# Designing a minibinder for an Archaeoglobi Brix domain protein

The target is a probable Brix domain-containing ribosomal biogenesis protein from Archaeoglobi.

Target sequence: MRAMILTTSRKPSRKTRSFAKALSRFMDWRYVQRGKMSFREFESGELWMISELKGNPAFLSFYSNGKKLLELSISISNIKKAEIGRGEVVYFGERYNFFGALPANLLEKFDRKPYFPKKIVENENELTFYIAGEVIFKMRILGIRRFDQNQQNPQEALRVQLHREPLDQRKSDREF

Starting binder sequence: MSKNLTAKDWKLLALYLGLAIEQGQIPATEEAVDLLEILEEVAESPKFDEIIAKYGDELMEKFEKFVNN

Structure prediction before any mutation:
Amino acid sequence: MRAMILTTSRKPSRKTRSFAKALSRFMDWRYVQRGKMSFREFESGELWMISELKGNPAFLSFYSNGKKLLELSISISNIKKAEIGRGEVVYFGERYNFFGALPANLLEKFDRKPYFPKKIVENENELTFYIAGEVIFKMRILGIRRFDQNQQNPQEALRVQLHREPLDQRKSDREF
Amino acid sequence: MSKNLTAKDWKLLALYLGLAIEQGQIPATEEAVDLLEILEEVAESPKFDEIIAKYGDELMEKFEKFVNN
């Protein structure tokens, strides 16, 4: 599978750049500095984009072939400077596995549970990102907006849906 | 059972087995290492659906032998 691309809106704050680097390294995505690039340079393939509100990372938007399919309203805290090695990410939770981490629910039926060096742990609306047991950052999901999937990529829209979405999704239909 | 699992599910099983071996929870026998290599290859294979339809139940049975006993 090709590496997922992560970029930002133009002129990102220091906090947004730090978050973009941390998230891309955590997920083994390719961080591309936005600079003066136009959005058209990202129209082929899949893309995550971070947008700001008042200098803070506030939105994470997913695009497939130039079309926005999902937008998360977020709040980021506790960004820790740490070495982030390569490796698969395991997701513990049911609602908010938006980033393609390996869902751990299958493992509950097995007797042995090894330690996973790279994981995301969901608690209510908060996702905690761990490296070797240490928190790298936290992401609070404040809203979820999904976009019309009948526009030509029904299979792709289904693949983006990695877990069931609870009632909180109704709030994501709003502009922020 | 095994044929309902996605490629991501099998990738998770490969990761699980590899970490369990590395952390000493499962002995690093030739059989365990061979299974790990097969699981890693299958999860990334363009022939994933074909392989799992034919061998998925056998692979799951072997995997469960290591992690539940």

Every structure and outcome here is a computed prediction, with no experiment to confirm it.

## The start of the first helix

Our first step is D9E/A28S. The binder's Asp9 only grazes the target's Pro103 and Leu106, while Ala28, in a binder loop, has no steady target contact. Does the pair make the binder less effective?

No, it is predicted to be more effective, and it becomes the reference, the best design so far, on which we build. Glu9 rests against target Leu106, perhaps thanks to its extra methylene, while binder Leu13 loses that contact. Ser28 finds no steady partner, but we cannot separate the two changes' contributions.

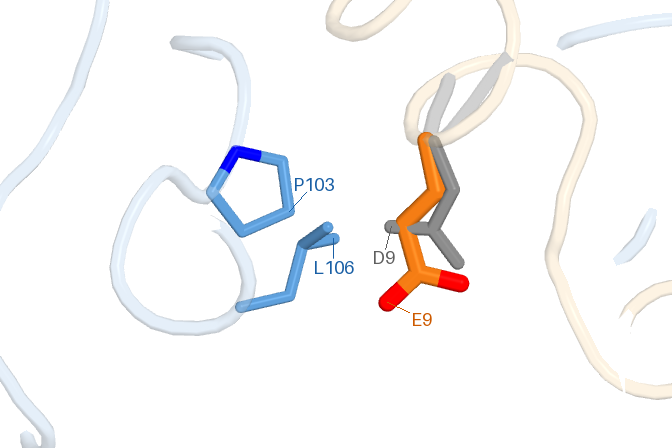
D9E beside target Pro103 and Leu106, with the old binder laid onto the new pose, the old side chain gray, the new one orange and target residues blue. The close-ups each come from a single predicted structure, whose polar contacts are dashed; the description keeps to bonds found in a majority of the models.

Binder Leu12 lies against the target's Leu102, Ala104, Leu106 and Leu107. If we introduce L12A, what happens to binding?

Predicted binding increases greatly, and L12A joins the reference. Ala12 merely brushes the target, but the binder's Leu5 and Leu13 now reach target Leu106, and its Glu9 reaches Pro103. A small side chain probably lets the helix settle more snugly.

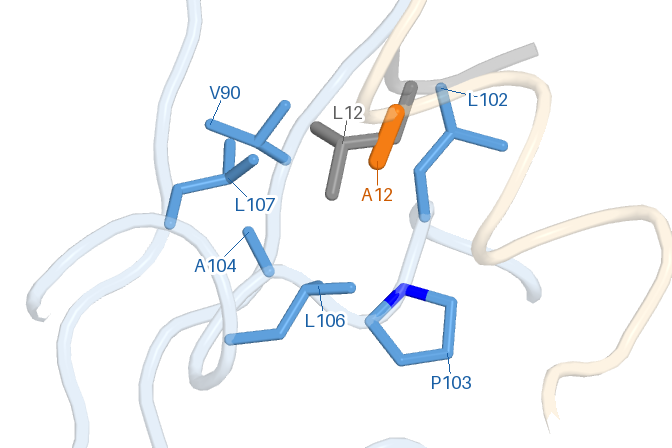
L12A among target Val90, Leu102, Pro103, Ala104, Leu106 and Leu107.

## Along the target loop from Phe110 to Pro117

Val67, in the binder's third helix, touches target Phe110, and its backbone hydrogen-bonds to those of Asp111 and Arg112. Would you expect V67D to destabilise the complex?

Yes, the modelled complex is severely destabilised, and we keep valine. No reliable pose emerges, but a carboxylate would plausibly be unwelcome against an aromatic ring and near the acidic Asp111.

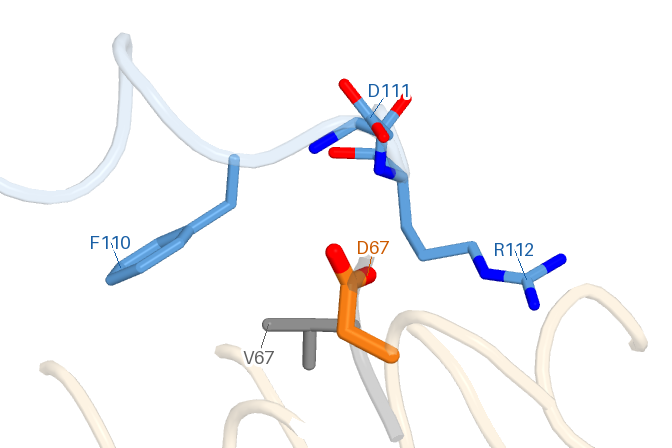
V67D laid onto the earlier pose, with target Phe110, Asp111 and Arg112.

Now take Q25W/V67D. Besides replacing that same valine, it removes binder Gln25, a loop residue that touches target Pro114, hydrogen-bonds to the Lys113 backbone and meets Arg112 through its own backbone. How would you characterise the impact on the bound state?

It is predicted to be strongly destabilised, so the reference stands. Again the binder cannot be placed with confidence. Since V67D does this alone, we learn little about tryptophan.

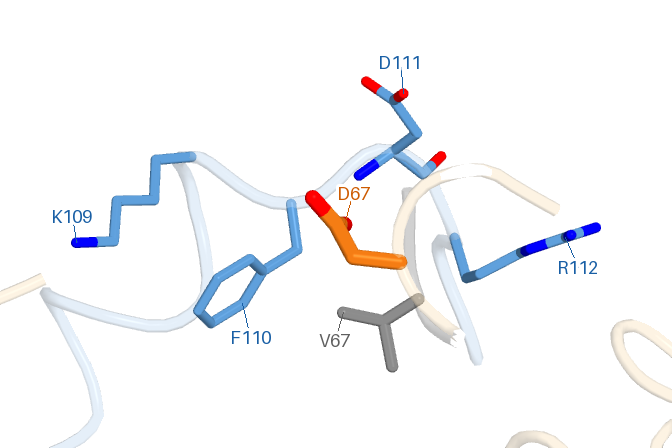
V67D in the double variant, laid onto the earlier pose with target Lys109, Phe110, Asp111 and Arg112.

In the first helix, binder Gln23 lies against target Pro114 and Tyr115, hydrogen-bonding to the latter's backbone. Suppose someone claims Q23K binds better than the reference. Do you agree?

The prediction disagrees: it binds far worse, and glutamine stays. Lys23 scarcely reaches Tyr115 and the hydrogen bond is gone, as is the one from binder Gln25 to target Lys113. The neutral amide seems to secure this end of the helix.

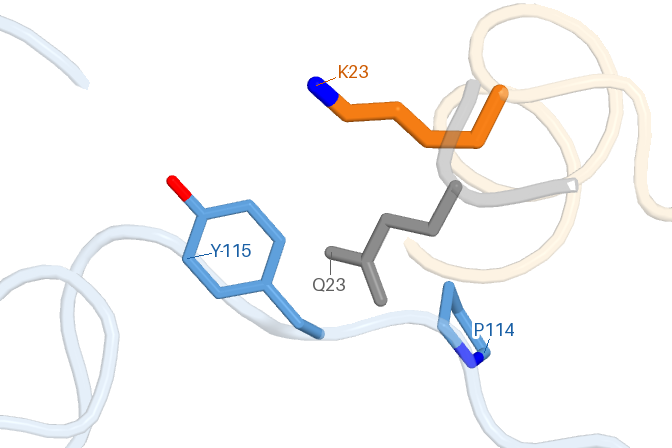
Q23K beside target Pro114 and Tyr115.

One turn back, binder Leu19 nestles among target Pro114, Phe116 and Pro117. Does L19I reduce affinity?

Yes, computed affinity falls, and we keep leucine. Ile19 retains Pro114 and Phe116 but loses Pro117. Branching closer to the backbone probably gives a poorer fit, although the residue is still hydrophobic.

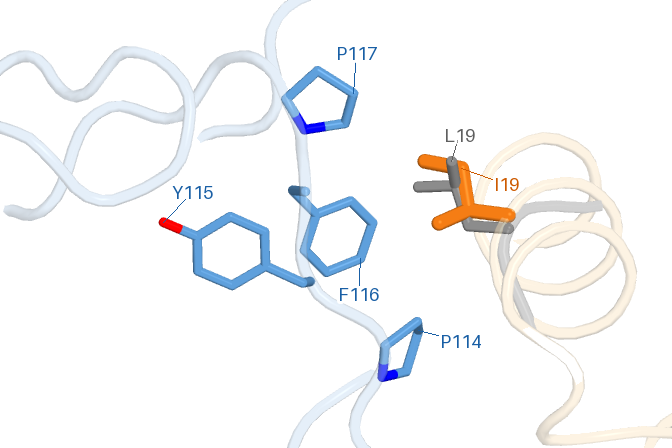
L19I with target Pro114, Tyr115, Phe116 and Pro117.

Binder Tyr16 contacts target Leu107, Phe110, Arg112 and Pro114, and hydrogen-bonds to the Arg112 backbone. Does Y16F, which removes only a hydroxyl, make the binder less effective?

Yes, it is predicted to be far less effective, and the change is dropped. The pose shifts, with Phe16 leaving Arg112 and Pro114 to lie among target Leu102, Leu106, Leu107, Phe110 and Phe116. The hydroxyl's bond likely holds the ring, and with it the helix, in register.

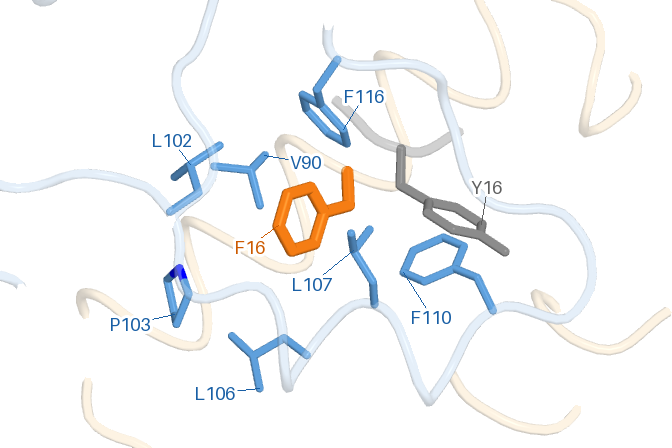
Y16F among target Val90, Leu102, Pro103, Leu106, Leu107, Phe110 and Phe116.

The binder's Leu13 touches target Leu106 and Phe110, and its Glu64 meets Phe110 from the third helix. What happens to binding if we introduce L13I/E64W?

Predicted binding decreases, so neither change is kept. Ile13 holds Leu106 but loses Phe110, while Trp64 leans on target Lys109 and Phe110. Binder Ile26 also parts from target Arg112. This step alone cannot tell us which change is responsible.

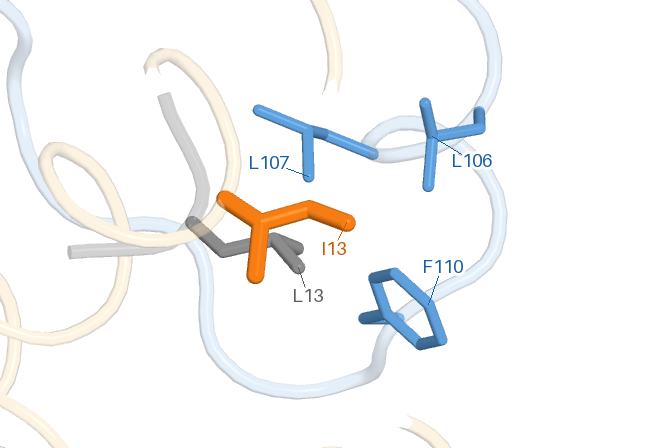
L13I in the double variant, with target Leu106, Leu107 and Phe110.

## The edges of the interface

Asn68, in the binder's tail, touches target Asp111 and hydrogen-bonds to its backbone. Would you expect N68W to destabilise the complex?

Yes, the predicted loss of stability is large, and the reference stands. There is no trustworthy pose to explain why, though the bulky indole may simply not fit here.

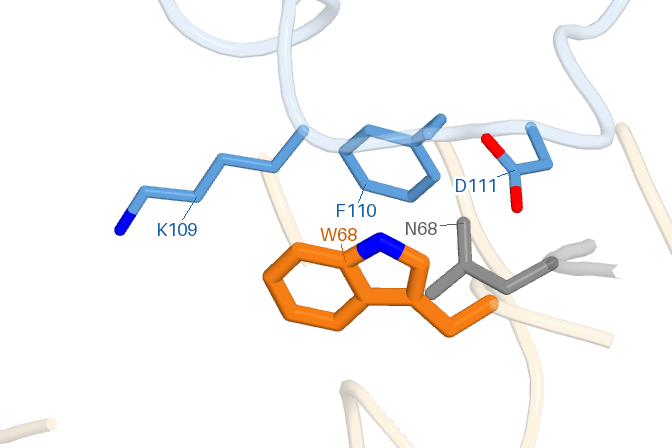
N68W near target Lys109, Phe110 and Asp111.

Early in the first helix, binder Lys8 rests on target Leu102 and Pro103. What does K8N do to the bound state?

Its computed stability is about the same, and lysine stays. Asn8 touches the same two residues, suggesting that neither length nor positive charge is essential here.

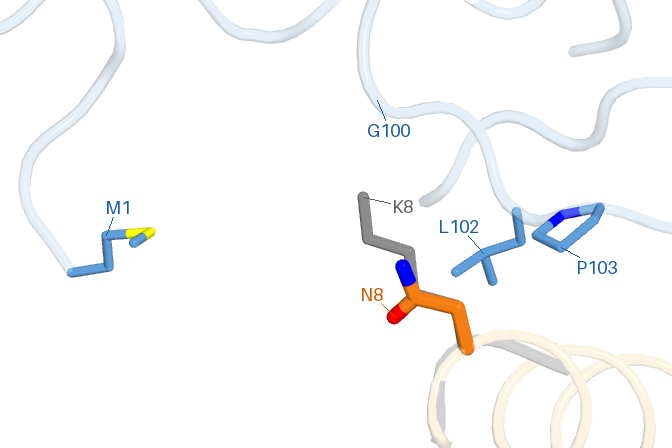
K8N with target Met1, Gly100, Leu102 and Pro103.

V67M/N69R replaces binder Val67, which sits on target Phe110, and Asn69, which touches target Asp111 and bonds to it through its own backbone. Would you agree that this variant beats the reference?

It is predicted to bind far worse, and we set it aside. Met67 keeps valine's contacts and also presses on target Arg112, while Arg69 brings a positive charge close to that same arginine. Binder Leu5 and Lys8 lose contacts too. Repulsion is a plausible cause, but methionine's size may contribute.

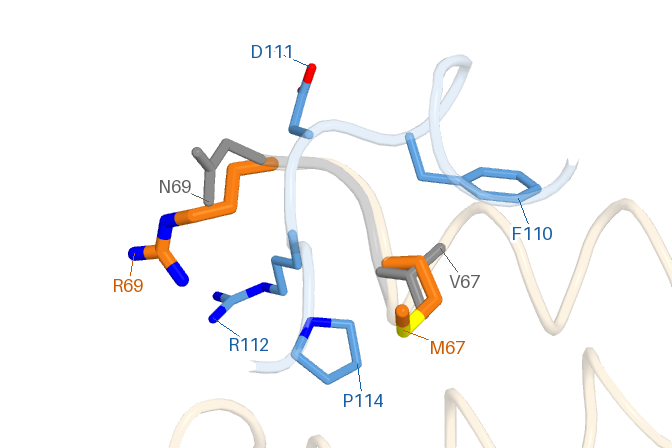
V67M/N69R with target Phe110, Asp111, Arg112 and Pro114, the old binder laid onto the new pose.

Return to binder Gln23, lying on target Pro114 and Tyr115 and bonded to the Tyr115 backbone. Does Q23W reduce affinity?

Yes, predicted affinity drops sharply, and glutamine again stays. No dependable pose is found. With lysine also failing, this site appears to need the amide's shape and hydrogen bonding.

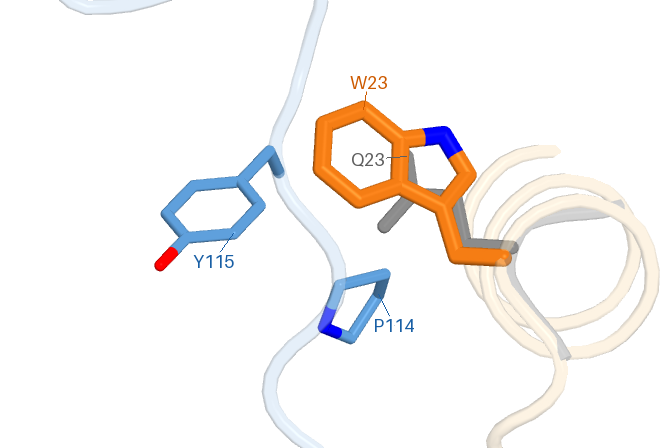
Q23W laid onto the earlier pose, beside target Pro114 and Tyr115.

Binder Leu15, in the first helix, leans on target Phe116. Does L15K make the binder less effective?

Yes, much less in the prediction, so leucine remains. The pose shifts, and Lys15 leaves Phe116 to touch target Leu102 and form a salt bridge with Glu88. Binder Leu5 and Lys8 lose their contacts. The new ion pair apparently cannot repay the lost packing.

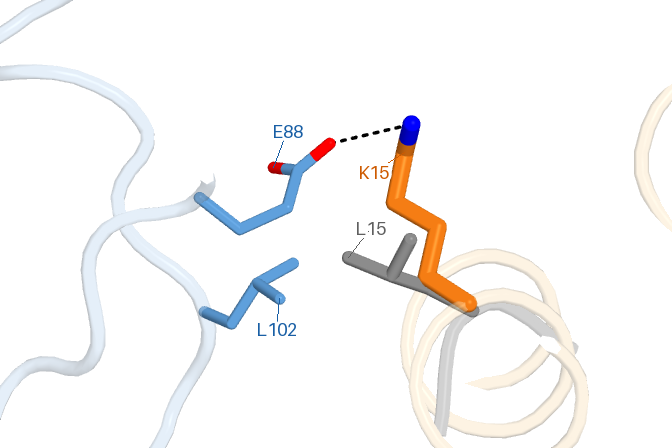
L15K with target Glu88 and Leu102, the old binder laid onto the new pose.

Consider binder Asn68 again, with its bond to the target's Asp111 backbone. If we introduce N68K, what happens to binding?

Predicted binding stays roughly level, and the reference is unchanged. Lys68 trades Asp111 for target Phe110, which binder Glu64 no longer touches. The asparagine's bond thus seems dispensable, pointing to bulk or shape as tryptophan's problem.

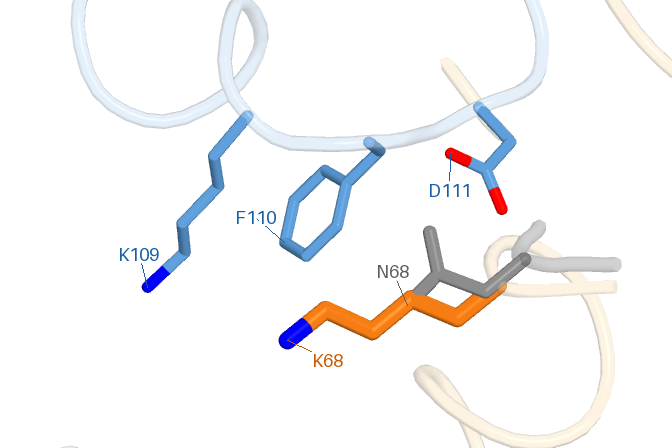
N68K near target Lys109, Phe110 and Asp111.

## The first helix and the loop beyond it

Binder Leu13 spans target Leu106 and Phe110. Would you expect L13I on its own to destabilise the complex?

No, modelled stability is about the same, and we retain the reference. Ile13 again touches only Leu106, so losing its Phe110 contact seems to cost little. The earlier decline with L13I/E64W probably comes from Trp64, alone or in combination.

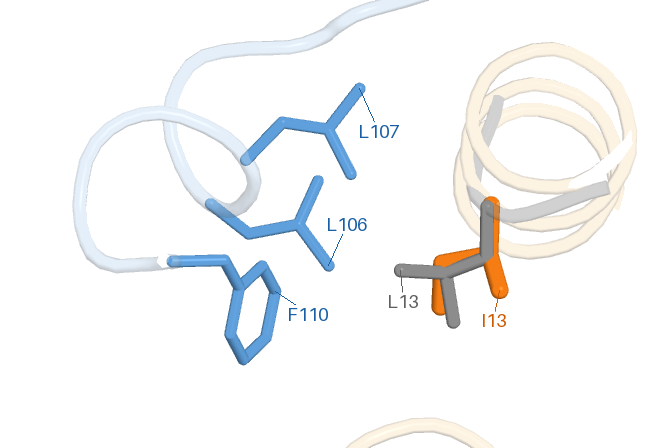
L13I with target Leu106, Leu107 and Phe110.

Binder Ala12 lightly brushes target Leu102, Pro103 and Leu107, while binder Gln25 bonds to Arg112 and Lys113 and touches Pro114. How would you characterise the impact of A12P/Q25Y?

The bound state is predicted to be greatly destabilised, and the pair is discarded. Pro12 contacts target Leu102 and Ala104, and Tyr25 keeps Pro114 but neither hydrogen bond. Binder Leu13 and Tyr16 both lose target Phe110. Proline may distort the helix and tyrosine may unsettle the loop, but neither change is tested alone.

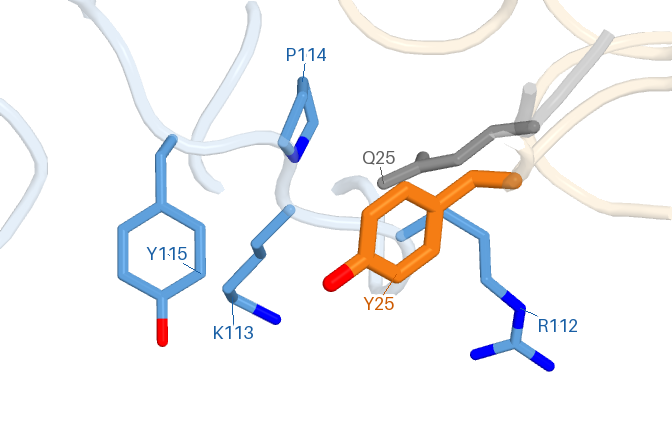
Q25Y in the double variant, with target Arg112, Lys113, Pro114 and Tyr115.

## The interface as a whole

The best design is D9E/L12A/A28S, predicted to bind far better than the start, with a confidently modelled interface.

Final binder sequence: MSKNLTAKEWKALALYLGLAIEQGQIPSTEEAVDLLEILEEVAESPKFDEIIAKYGDELMEKFEKFVNN

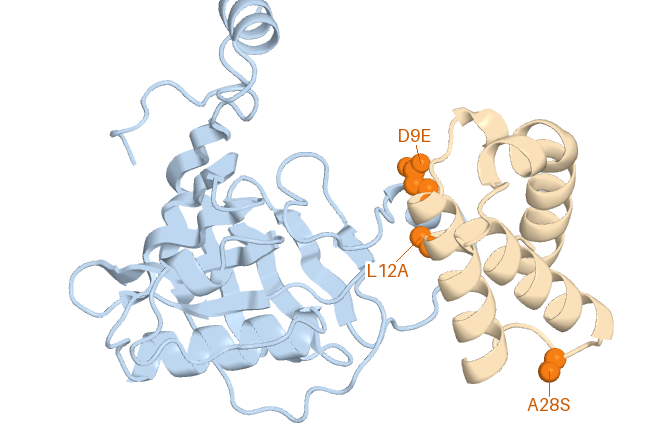
The final complex, with the target pale blue, the binder pale orange and the side chains changed by D9E/L12A/A28S as orange spheres.

What, then, does this target want? The predictions favour a helix with a small alanine at position 12 and hydrophobic side chains nearby: Leu15 on target Phe116, Leu19 reaching Pro117, and leucine or isoleucine at 13 on Leu106. They favour Tyr16 and Gln23 as hydrogen-bond partners for the target backbone at Arg112 and Tyr115, and Val67 against target Phe110. Glu9 and Ser28 are supported only as a pair, while binder position 8 tolerates asparagine and 68 tolerates lysine.

In the binder, the predictions argue against lysine at 15 or 23, aspartate at 67, tryptophan at 23 or 68, and even the conservative Y16F and L19I. Proline at 12, tyrosine at 25, tryptophan at 64, methionine at 67 and arginine at 69 deserve caution, though the evidence against them comes only from paired changes.